The starting design is an antibody Fv modelled against bacterial methylmalonyl-CoA epimerase. Its VL loops lie along a target helix and the loop that follows it, while CDR-H3 of VH rests on the adjoining strand.

Target sequence: MIKIEHIGIAVKNLENSNQLFAKLFNQSPYKLEMVASEGVSTSFFQIGDNKIELLEATNEESPIYKFIEKKGEGIHHIAFDVKDIQQEMERLKNEGFILLNEIPKKGADNKLVCFLHPKTTNGVLIELCQEILEA

Starting design: VH: EVQLVQSGAEVKKPGSSVKVSCKASGGTFSDYAISWVRQAPGQGLEWMGVIIPRDGETNYAQKFQGRVTITADESTSTAYMELSSLRSEDTAVYYCARSSSYLYYLDSWGQGTLVTVSS VL: NFMLTQPHSVSESPGKTVTISCTRSSGLILSMPIQWYQQRPGSAPTTVIYENSKRPSGVPDRFSGSIDSSSNSASLTISGLKTEDEADYYCQSVDALTKSIVFGGGTKLTVL

The two are predicted to dock like this:
């Protein structure tokens, strides 16, 4: 793992939370991304070399909706940048971590992503991410 | 070096429909959003709606809901905007514009298509 | 559901500096990034400022953008005015609730 890439925060209302976090950071978000397949809208803040992602559910099937229903608003996941996601997934599987997806999938922000089940990581949802490089 | 080339000017009668095309060249059509923005003579810019070509998701400005349909054809790298039930107030230049940040920044614009609605 | 208010027109002499304001009616100006577009007569808009203060490649550094949180406004500042800067200028933000683009009303800059 190279670095913490971002922290994802589950929020009920992106308009309200953009106001709050813009005031906290004294900075605007730089990107809004809609991921229909995951039922989320994501607002991105760049904080130094790291990002803060605010995630709003767009429907009741969204993992973010379900998270908020059970736990309320708060930190949803921590993402780590990796050099070779396939290799890292295999290494972590061999170390006894549980992968939530068997192959990397395309996530937000032009990344390949894989999640680790939080029961093997002290209740924290961990994301591995690798930037998709254009040929 | 994305270029957006739009179809030519059109003259329409009230009550009819118009369909404007926007062909992208130079690259990555599926990786960005296409918005449509219009400008009536002597007036400001007015956003109409957006499509994400990869999945066909659209969102329309409330003013145009029910009259506008935005589509995309990935095989030809072309987006379309169709406006129905035309009125004289719909006389405007219609622009397509690209964004890699969905709605935040329209980083490339088509040349515009004049649509004139007259009896 | 907010408006971006710009002055209808501004004018200034070549070589001078002009500032065009863009005031958000409700909610914080900082909650969304502000873009500025230039539109010359008969042409499509082009970007002069994005993400509050960034310039695209090829835009001269005499164009600058800033945010004033106390007045809830953005500003486009053009120094060393040239006659070629005569154009309409639009600020732009996003309404996160409706996921829609909001344009300011536009400002006609005259270089006398």
């Amino acid at each position: 793992m190279i670095k913490i890439e971002h922290i994802g925060i589950a929020v009920k209302n992106l308009e309200n939370s953009n106001q709050l976090f813009a005031k906290l950071f004294n900075q605007s978000p730089y990107k809004l991304e809609m991921v229909a397949s995951e039922g989320v809208s994501t607002s991105f803040f760049q904080i130094g070399d790291n990002k803060i992602e605010l995630l709003e559910a767009t429907n009741e099937e969204s993992p973010i909706y379900k998270f908020i229903e059970k736990k309320g608003e708060g930190i949803h996941h921590i993402a780590f940048d990796v050099k070779d996601i396939q290799q890292e997934m295999e290494r972590l599987k061999n170390e006894g971590f549980i992968l939530l997806n068997e192959i990397p999938k395309k996530g937000a922000d032009n990344k390949l992503v894989c999640f680790l089940h939080p029961k093997t990581t002290n209740g924290v949802l961990i994301e591995l991410c690798q930037e998709i490089l254009e040929a | 070096e994305v270029q957006l080339v739009q179809s030519g000017a059109e003259v329409k009668k009230p009550g009819s429909s118009v369909k404007v095309s926007c062909k992208a060249s130079g690259g990555t059509f599926s990786d960005y959003a296409i918005s449509w923005v219009r400008q009536a003579p002597g007036q400001g810019l007015e956003w109409m709606g957006v499509i994400i070509p990869r999945d066909g998701e659209t969102n329309y400005a409330q003013k145009f809901q029910g009259r506008v349909t935005i589509t995309a054809d990935e095989s030809t790298s072309t987006a379309y905007m169709e406006l129905s039930s035309l009125r004289s107030e719909d006389t405007a230049v219609y622009y397509c514009a690209r964004s890699s940040s969905y709605l935040y920044y329209l980083d490339s614009w088509g040349q515009g298509t004049l649509v004139t609605v007259s009896s | 559901n907010f408006m971006l208010t710009q002055p209808h027109s501004v004018s200034e002499s070549p070589g001078k500096t002009v500032t065009i304001s863009c005031t958000r009616s409700s909610g914080l100006i900082l909650s969304m990034p502000i873009q500025w577009y230039q539109q010359r007569p008969g042409s499509a808009p082009t970007t002069v400022i994005y993400e509050n203060s960034k310039r695209p490649s090829g835009v001269p550094d005499r164009f600058s953008g800033s945010i004033d949180s106390s007045s809830n406004s953005a500003s486009l500042t053009i120094s060393g005015l040239k006659t070629e800067d005569e154009a309409d200028y639009y600020c732009q933000s996003v309404d996160a609730l409706t996921k829609s683009i909001v344009f300011g009303g536009g400002t006609k800059l005259t270089v006398l």

Residues are numbered sequentially along each chain, without an antibody numbering scheme. CDR-L1 covers much of the target from Asn18 to Pro29, and CDR-H3 continues to Met34. Salt bridges join VL Arg24 to target Glu15 and VL Lys99 to target Glu56.

All structures and binding changes here are computed, with none measured in the laboratory. Each variant is made from, and compared with, the best design so far, called the baseline.

## Variant 1: VL N52L

VL Asn52, in CDR-L2, hydrogen-bonds to target Ser28. Replacing it with leucine gives a large predicted loss, and the complex can no longer be modelled with confidence. Leucine is similar in size but lacks the amide, which suggests that the hydrogen bond matters.

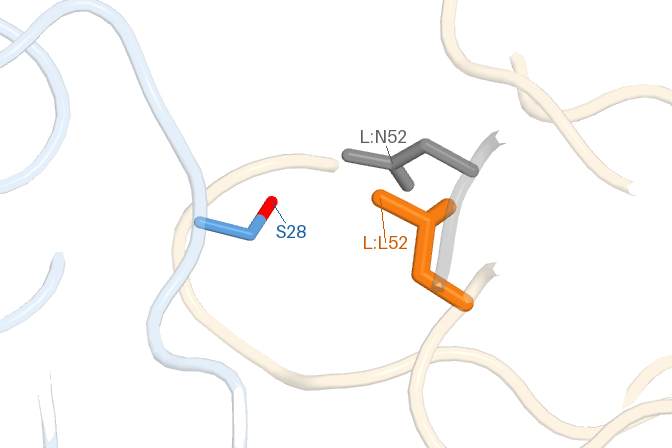
VL N52L beside target Ser28, with the old side chain in gray, the new one in orange and the target in blue. In every panel, a dashed line is a polar contact in that particular model; a bond that most other predictions lack is treated as absent in the text.

## Variant 2: VL S31T/A96R

VL Ser31 in CDR-L1 lies against target Asn18 and Gln19, and VL Ala96 in CDR-L3 against Glu15. Enlarging both is computed to be strongly unfavorable. No reliable pose emerges; crowding against the helix is plausible, but either edit could be responsible.

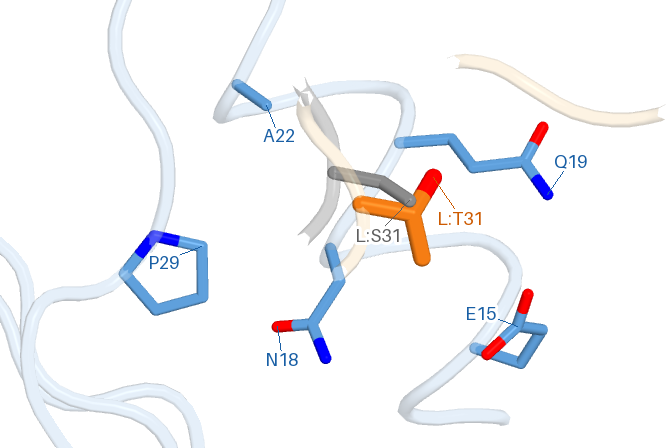
VL S31T near target Glu15, Asn18 and Gln19.

## Variant 3: VH E57I/VL E51W

VH Glu57 in CDR-H2 contacts target Ala36, while VL Glu51 in CDR-L2 grazes Tyr30. With isoleucine and tryptophan in their places, predicted affinity is essentially unchanged, and the baseline stays.

The tryptophan packs against target Tyr30 and hydrogen-bonds to the Pro29 backbone. However, the isoleucine hardly reaches the target, and VL Lys99 loses contact with target Met34, so gains and losses may cancel.

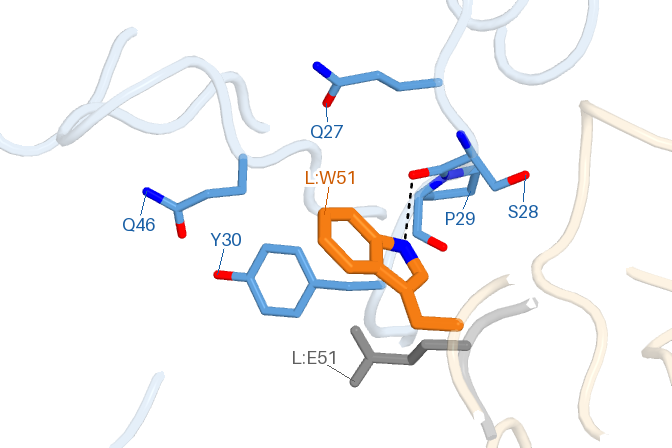
VL E51W near target Ser28, Pro29 and Tyr30.

## Variant 4: VL L30N

VL Leu30 in CDR-L1 rests on target Asn26 and Gln27 and makes a backbone hydrogen bond to Ser28. The asparagine variant is expected to be a weaker binder. Its placement is uncertain, but leucine's nonpolar bulk may be what holds that backbone bond in position.

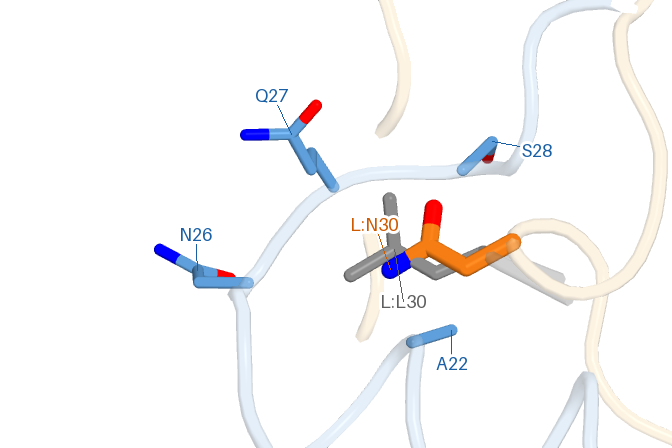
VL L30N beside target Ala22, Asn26, Gln27 and Ser28.

## Variant 5: VH S101F

VH Ser101 in CDR-H3 contacts target Lys31. Phenylalanine here brings a predicted gain, and this variant becomes the baseline.

The ring only brushes target Lys31, while VH Tyr102 loses its packing against target Leu32, and VH Tyr104 against Pro29 and Tyr30. These contacts do not explain the gain.

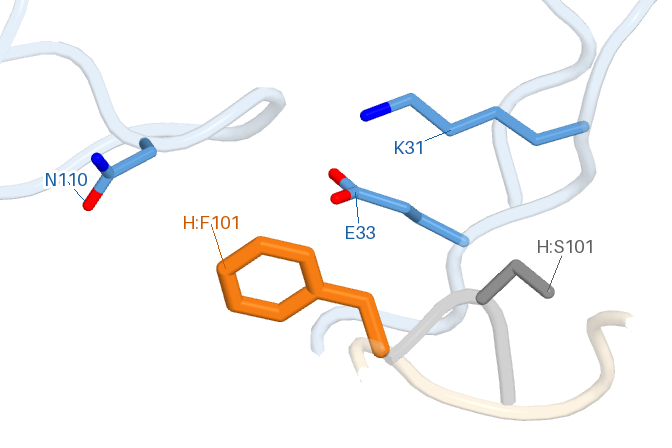
VH S101F near target Lys31, Glu33 and Asn110, with the old binder laid onto the new pose.

## Variant 6: VH L103K

VH Leu103, also in CDR-H3, makes only glancing contact with target Leu32. Lysine is predicted to destabilize the complex severely.

It skims target Leu32, Glu33 and Met34 without forming a salt bridge, and VH Tyr102 shifts from target Met34 to Lys31. An unpaired charge beside two hydrophobic side chains is a likely cost.

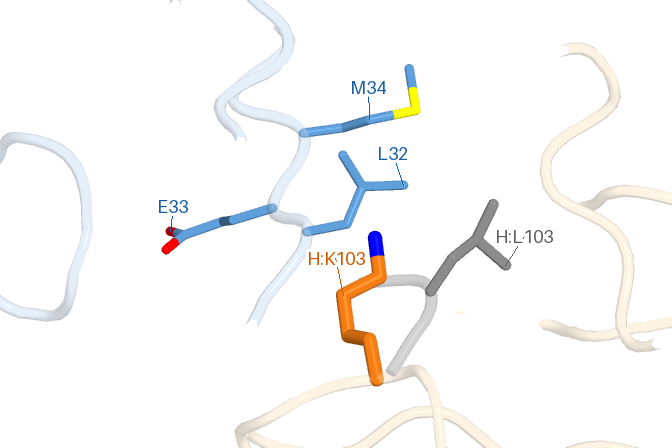
VH L103K beside target Leu32, Glu33 and Met34.

## Variant 7: VH R54D/VL N52V

VH Arg54 in CDR-H2 sits near the like charge of target Lys106, and VL Asn52 bonds to target Ser28. With aspartate and valine substituted, predicted affinity is much lower.

The aspartate finds no stable partner, and the valine scarcely meets target Ser28. New packing by VH Leu103 and VL Pro33 does not appear to compensate. The missing hydrogen bond echoes variant 1, although the charge reversal may also contribute.

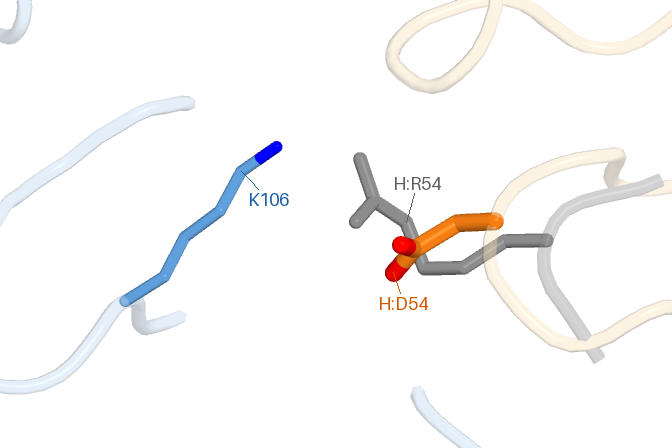
VH R54D with target Lys106.

## Variant 8: VL S31N

VL Ser31, against target Asn18 and Gln19, now changes alone. Asparagine is computed to be unfavorable.

It hydrogen-bonds to target Glu15, including its backbone, and still contacts Gln19, but neighboring VL Leu30 loses its packing against target Ala22 and Asn26. The larger residue seems to make its bonds at the expense of the loop's fit.

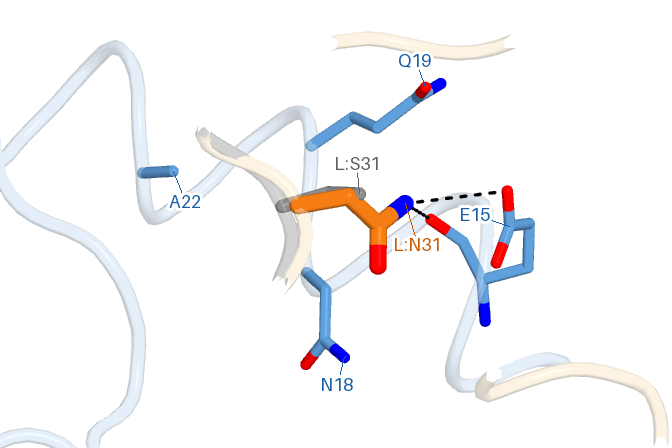
VL S31N beside target Glu15, Asn18, Gln19 and Ala22.

## Variant 9: VH F101D/VL S31Y

Aspartate replaces VH Phe101, which grazes target Lys31, and tyrosine replaces VL Ser31 against Asn18 and Gln19. The result is a large predicted loss, with no dependable pose. Tyrosine may be too bulky beside the helix, but its effect cannot be separated from that of the new charge.

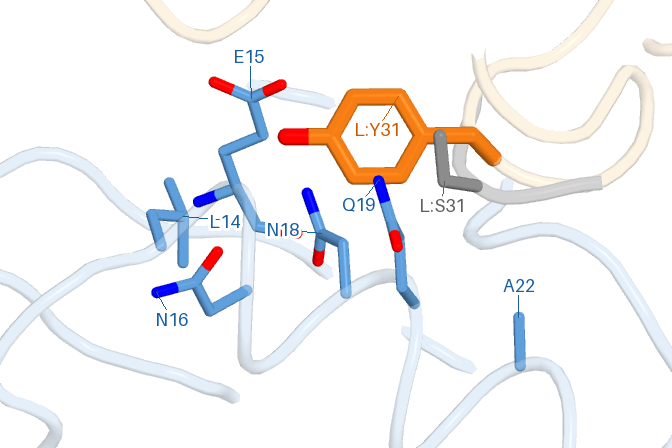
VL S31Y near target Glu15, Asn18, Gln19 and Ala22.

## Variant 10: VH F101D/VL L30G

The same aspartate edit near target Lys31 is paired with glycine at VL Leu30, which in this baseline contacts target Ala22, Asn26 and Gln27 and bonds to Ser28. This variant is expected to be a far weaker binder.

Its pose is unresolved. Glycine removes a packing side chain and may loosen CDR-L1, though the aspartate could also be at fault.

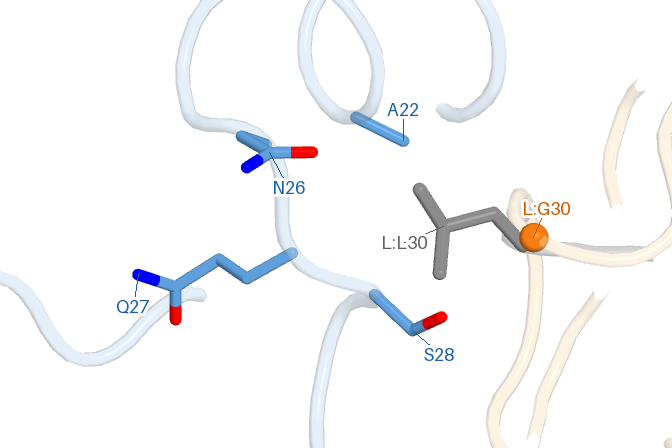
VL L30G beside target Ala22, Asn26, Gln27 and Ser28.

## Variant 11: VL L97S

VL Leu97 in CDR-L3 lightly touches target Asn13 and Glu15. Serine is computed to be about neutral, so the baseline stands. It sits against target Glu15, and the leucine's hydrophobic bulk appears dispensable.

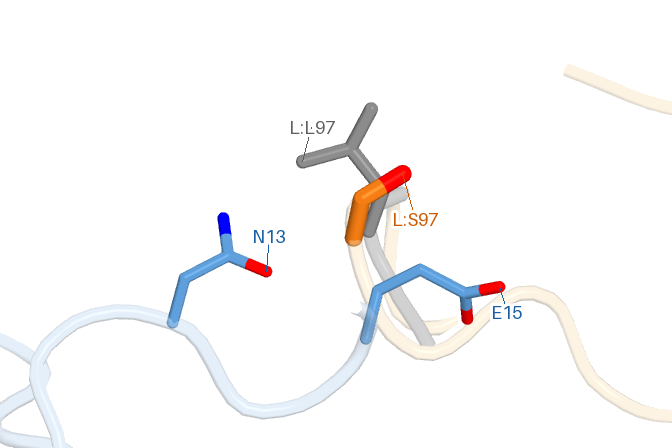
VL L97S near target Asn13 and Glu15.

## Variant 12: VH Y104V/VL L97S

VH Tyr104 in CDR-H3 now only skims target Tyr30 and Lys31. It becomes valine, together with the serine edit near target Asn13 and Glu15. The pair is predicted to stabilize the complex, and both edits are carried forward.

Valine packs against target Lys31 and Leu32, the serine just reaches Glu15, and VH Tyr102 loses contact with target Met34. Because VL L97S alone is neutral on the same baseline, valine probably supplies the gain, perhaps by fitting more compactly against the strand.

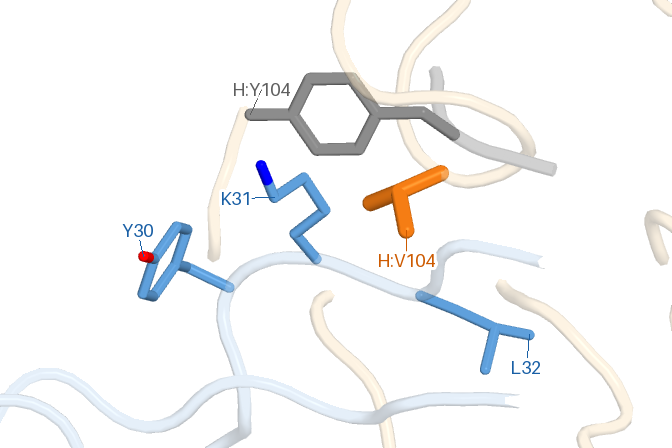
VH Y104V beside target Tyr30, Lys31 and Leu32.

## Variant 13: VL M32T

VL Met32 in CDR-L1 has light contacts with target Asn18, Ser28, Pro29 and Leu32. Predicted affinity is lower with threonine.

Of those contacts, only Ser28 and Pro29 remain, although VH Tyr102 regains target Met34. Methionine's long, flexible chain may fill a space between helix and strand that threonine cannot span.

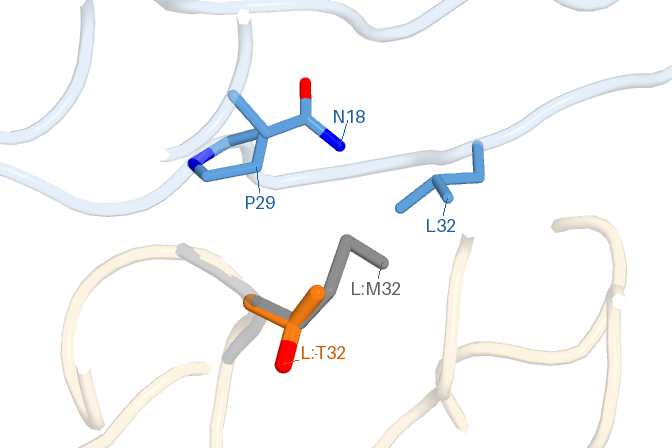
VL M32T near target Asn18, Pro29 and Leu32.

## Variant 14: VL A96L/K99D

In CDR-L3, VL Ala96 contacts target Glu15 and makes a backbone hydrogen bond to it, while VL Lys99 lies on target Met34 and pairs with Glu56. Changing them to leucine and aspartate gives a predicted loss.

Leucine reaches target Leu14, Glu15, Asn18 and Leu32 but lacks the backbone bond, and aspartate merely grazes Met34. The salt bridge to target Glu56 disappears, as does that from VL Arg24 to Glu15. These polar losses probably outweigh the added packing.

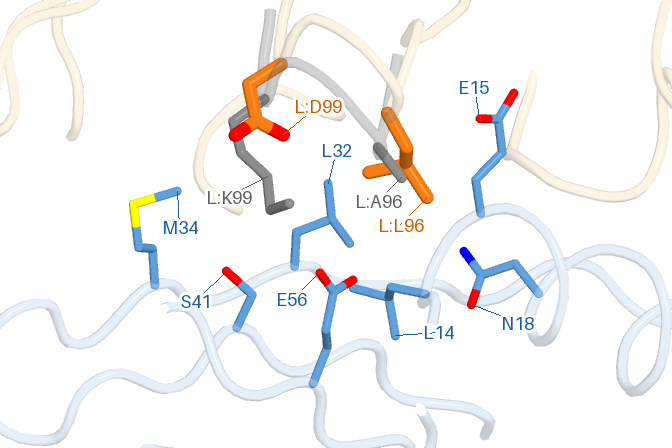
VL A96L/K99D near target Leu14, Glu15, Leu32, Met34 and Glu56.

## Variant 15: VH F101S/VL S31G

VH Phe101, which by now packs against target Tyr30 and Lys31, returns to serine, and VL Ser31, against Asn18 and Gln19, becomes glycine. Predicted affinity is higher, making this the new baseline.

The serine keeps contact with target Lys31, and the glycine lightly meets Asn18, Gln19, Ala22 and Pro29. VH Arg54 and VH Tyr102 gain packing against target Lys106 and Lys31 respectively, and VH Val104 trades target Leu32 for Tyr30. Smaller residues may let the Fv settle more closely, but neither edit is isolated.

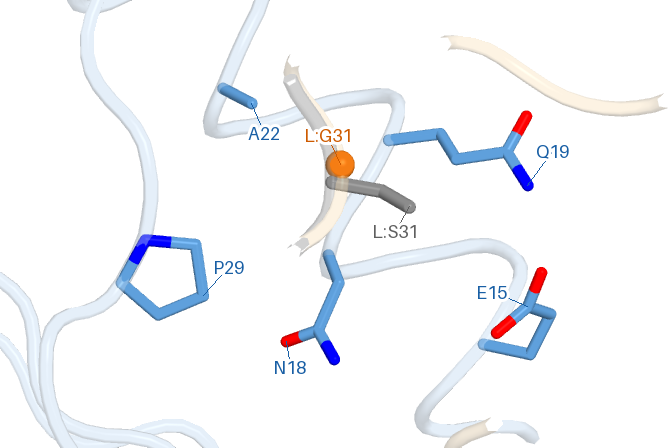
VL S31G near target Asn18, Gln19, Ala22 and Pro29.

## Variant 16: VH L103S/VL G31F

VH Leu103 now rests on target Met34, and VL Gly31 faces the helix around Asn18 and Gln19. Substituting serine and phenylalanine is computed to be highly unfavorable, and the Fv cannot be placed reliably. Lost hydrophobic packing and crowding at the helix are both plausible causes.

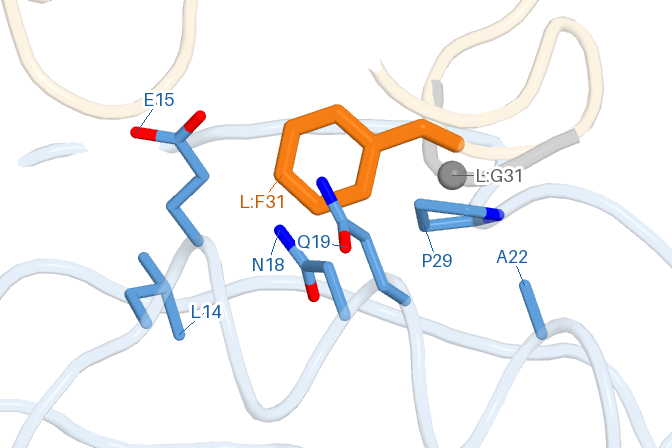
VL G31F near target Glu15, Asn18, Gln19 and Ala22.

## Variant 17: VL A96Y

VL Ala96, held to target Glu15 by packing and a backbone hydrogen bond, becomes tyrosine. The edit is predicted to destabilize the complex.

The ring contacts target Leu14, Glu15, Leu32 and Glu56 and hydrogen-bonds to Glu56, but the backbone bond is gone. Although CDR-H3 gains contact with target Leu32, VH Ile52, VH Glu57 and VL Lys99 each lose packing. As in variant 14, bulk here seems to displace useful interactions.

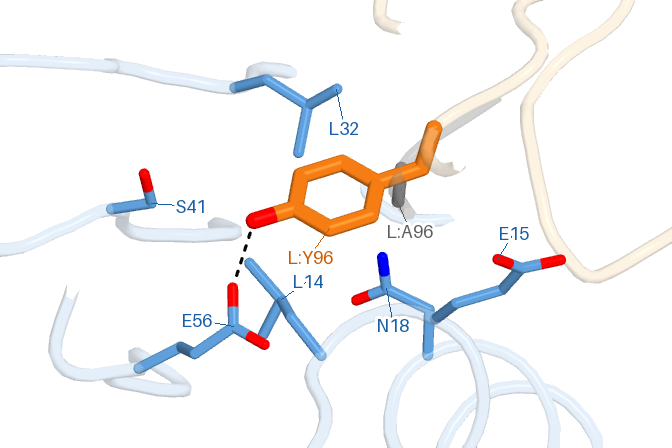
VL A96Y near target Leu14, Glu15, Leu32 and Glu56.

## The final design

Variant 15 is the best design overall, with a large predicted gain over the start and a confidently modelled interface. It carries VH Y104V and VL S31G/L97S, with VH position 101 back at serine.

Final design: VH: EVQLVQSGAEVKKPGSSVKVSCKASGGTFSDYAISWVRQAPGQGLEWMGVIIPRDGETNYAQKFQGRVTITADESTSTAYMELSSLRSEDTAVYYCARSSSYLVYLDSWGQGTLVTVSS VL: NFMLTQPHSVSESPGKTVTISCTRSSGLILGMPIQWYQQRPGSAPTTVIYENSKRPSGVPDRFSGSIDSSSNSASLTISGLKTEDEADYYCQSVDASTKSIVFGGGTKLTVL

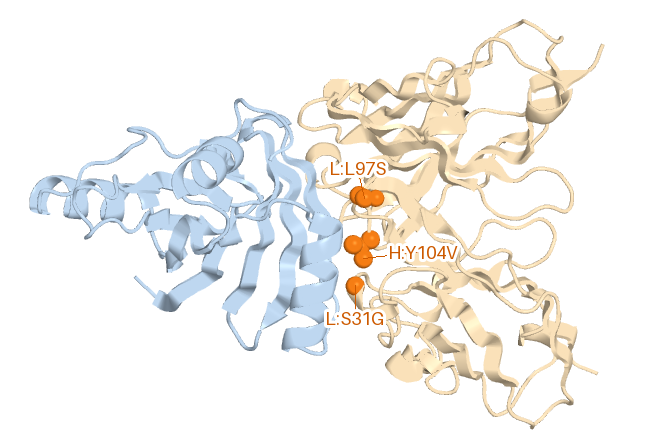
The final complex, with the target in pale blue, the binder in pale orange and side chains that differ from the start as orange spheres.

## What this target wants from a binder

Along the target's helix and following loop, the predictions favor a closely fitting CDR-L1. VL Leu28 and Leu30 combine nonpolar packing with backbone hydrogen bonds to target Gln19 and Ser28, and the long VL Met32 reaches target Pro29 and Leu32. Small residues suit VL positions 31 (glycine or serine) and 96 (alanine).

Along the strand, they favor a hydrophobic VH Leu103 against target Met34 and a compact VH Val104 against Tyr30 and Lys31, with VH Tyr102 and Arg54 engaging target Glu33. VH position 101 accommodates serine or phenylalanine, and VL position 97 leucine or serine. They also favor keeping the hydrogen bond from VL Asn52 to target Ser28 and the salt bridges from VL Arg24 and Lys99 to target Glu15 and Glu56.

The predictions argue against bulk at VL 31 or 96, polar replacements at VL 30 or 32, an aliphatic residue at VL 52, and lysine at VH 103. Aspartate at VH 54, VH 101 or VL 99 is suspect, though seen only in paired edits. Added contacts alone are a poor guide, since a larger side chain can make new bonds while disturbing those around it.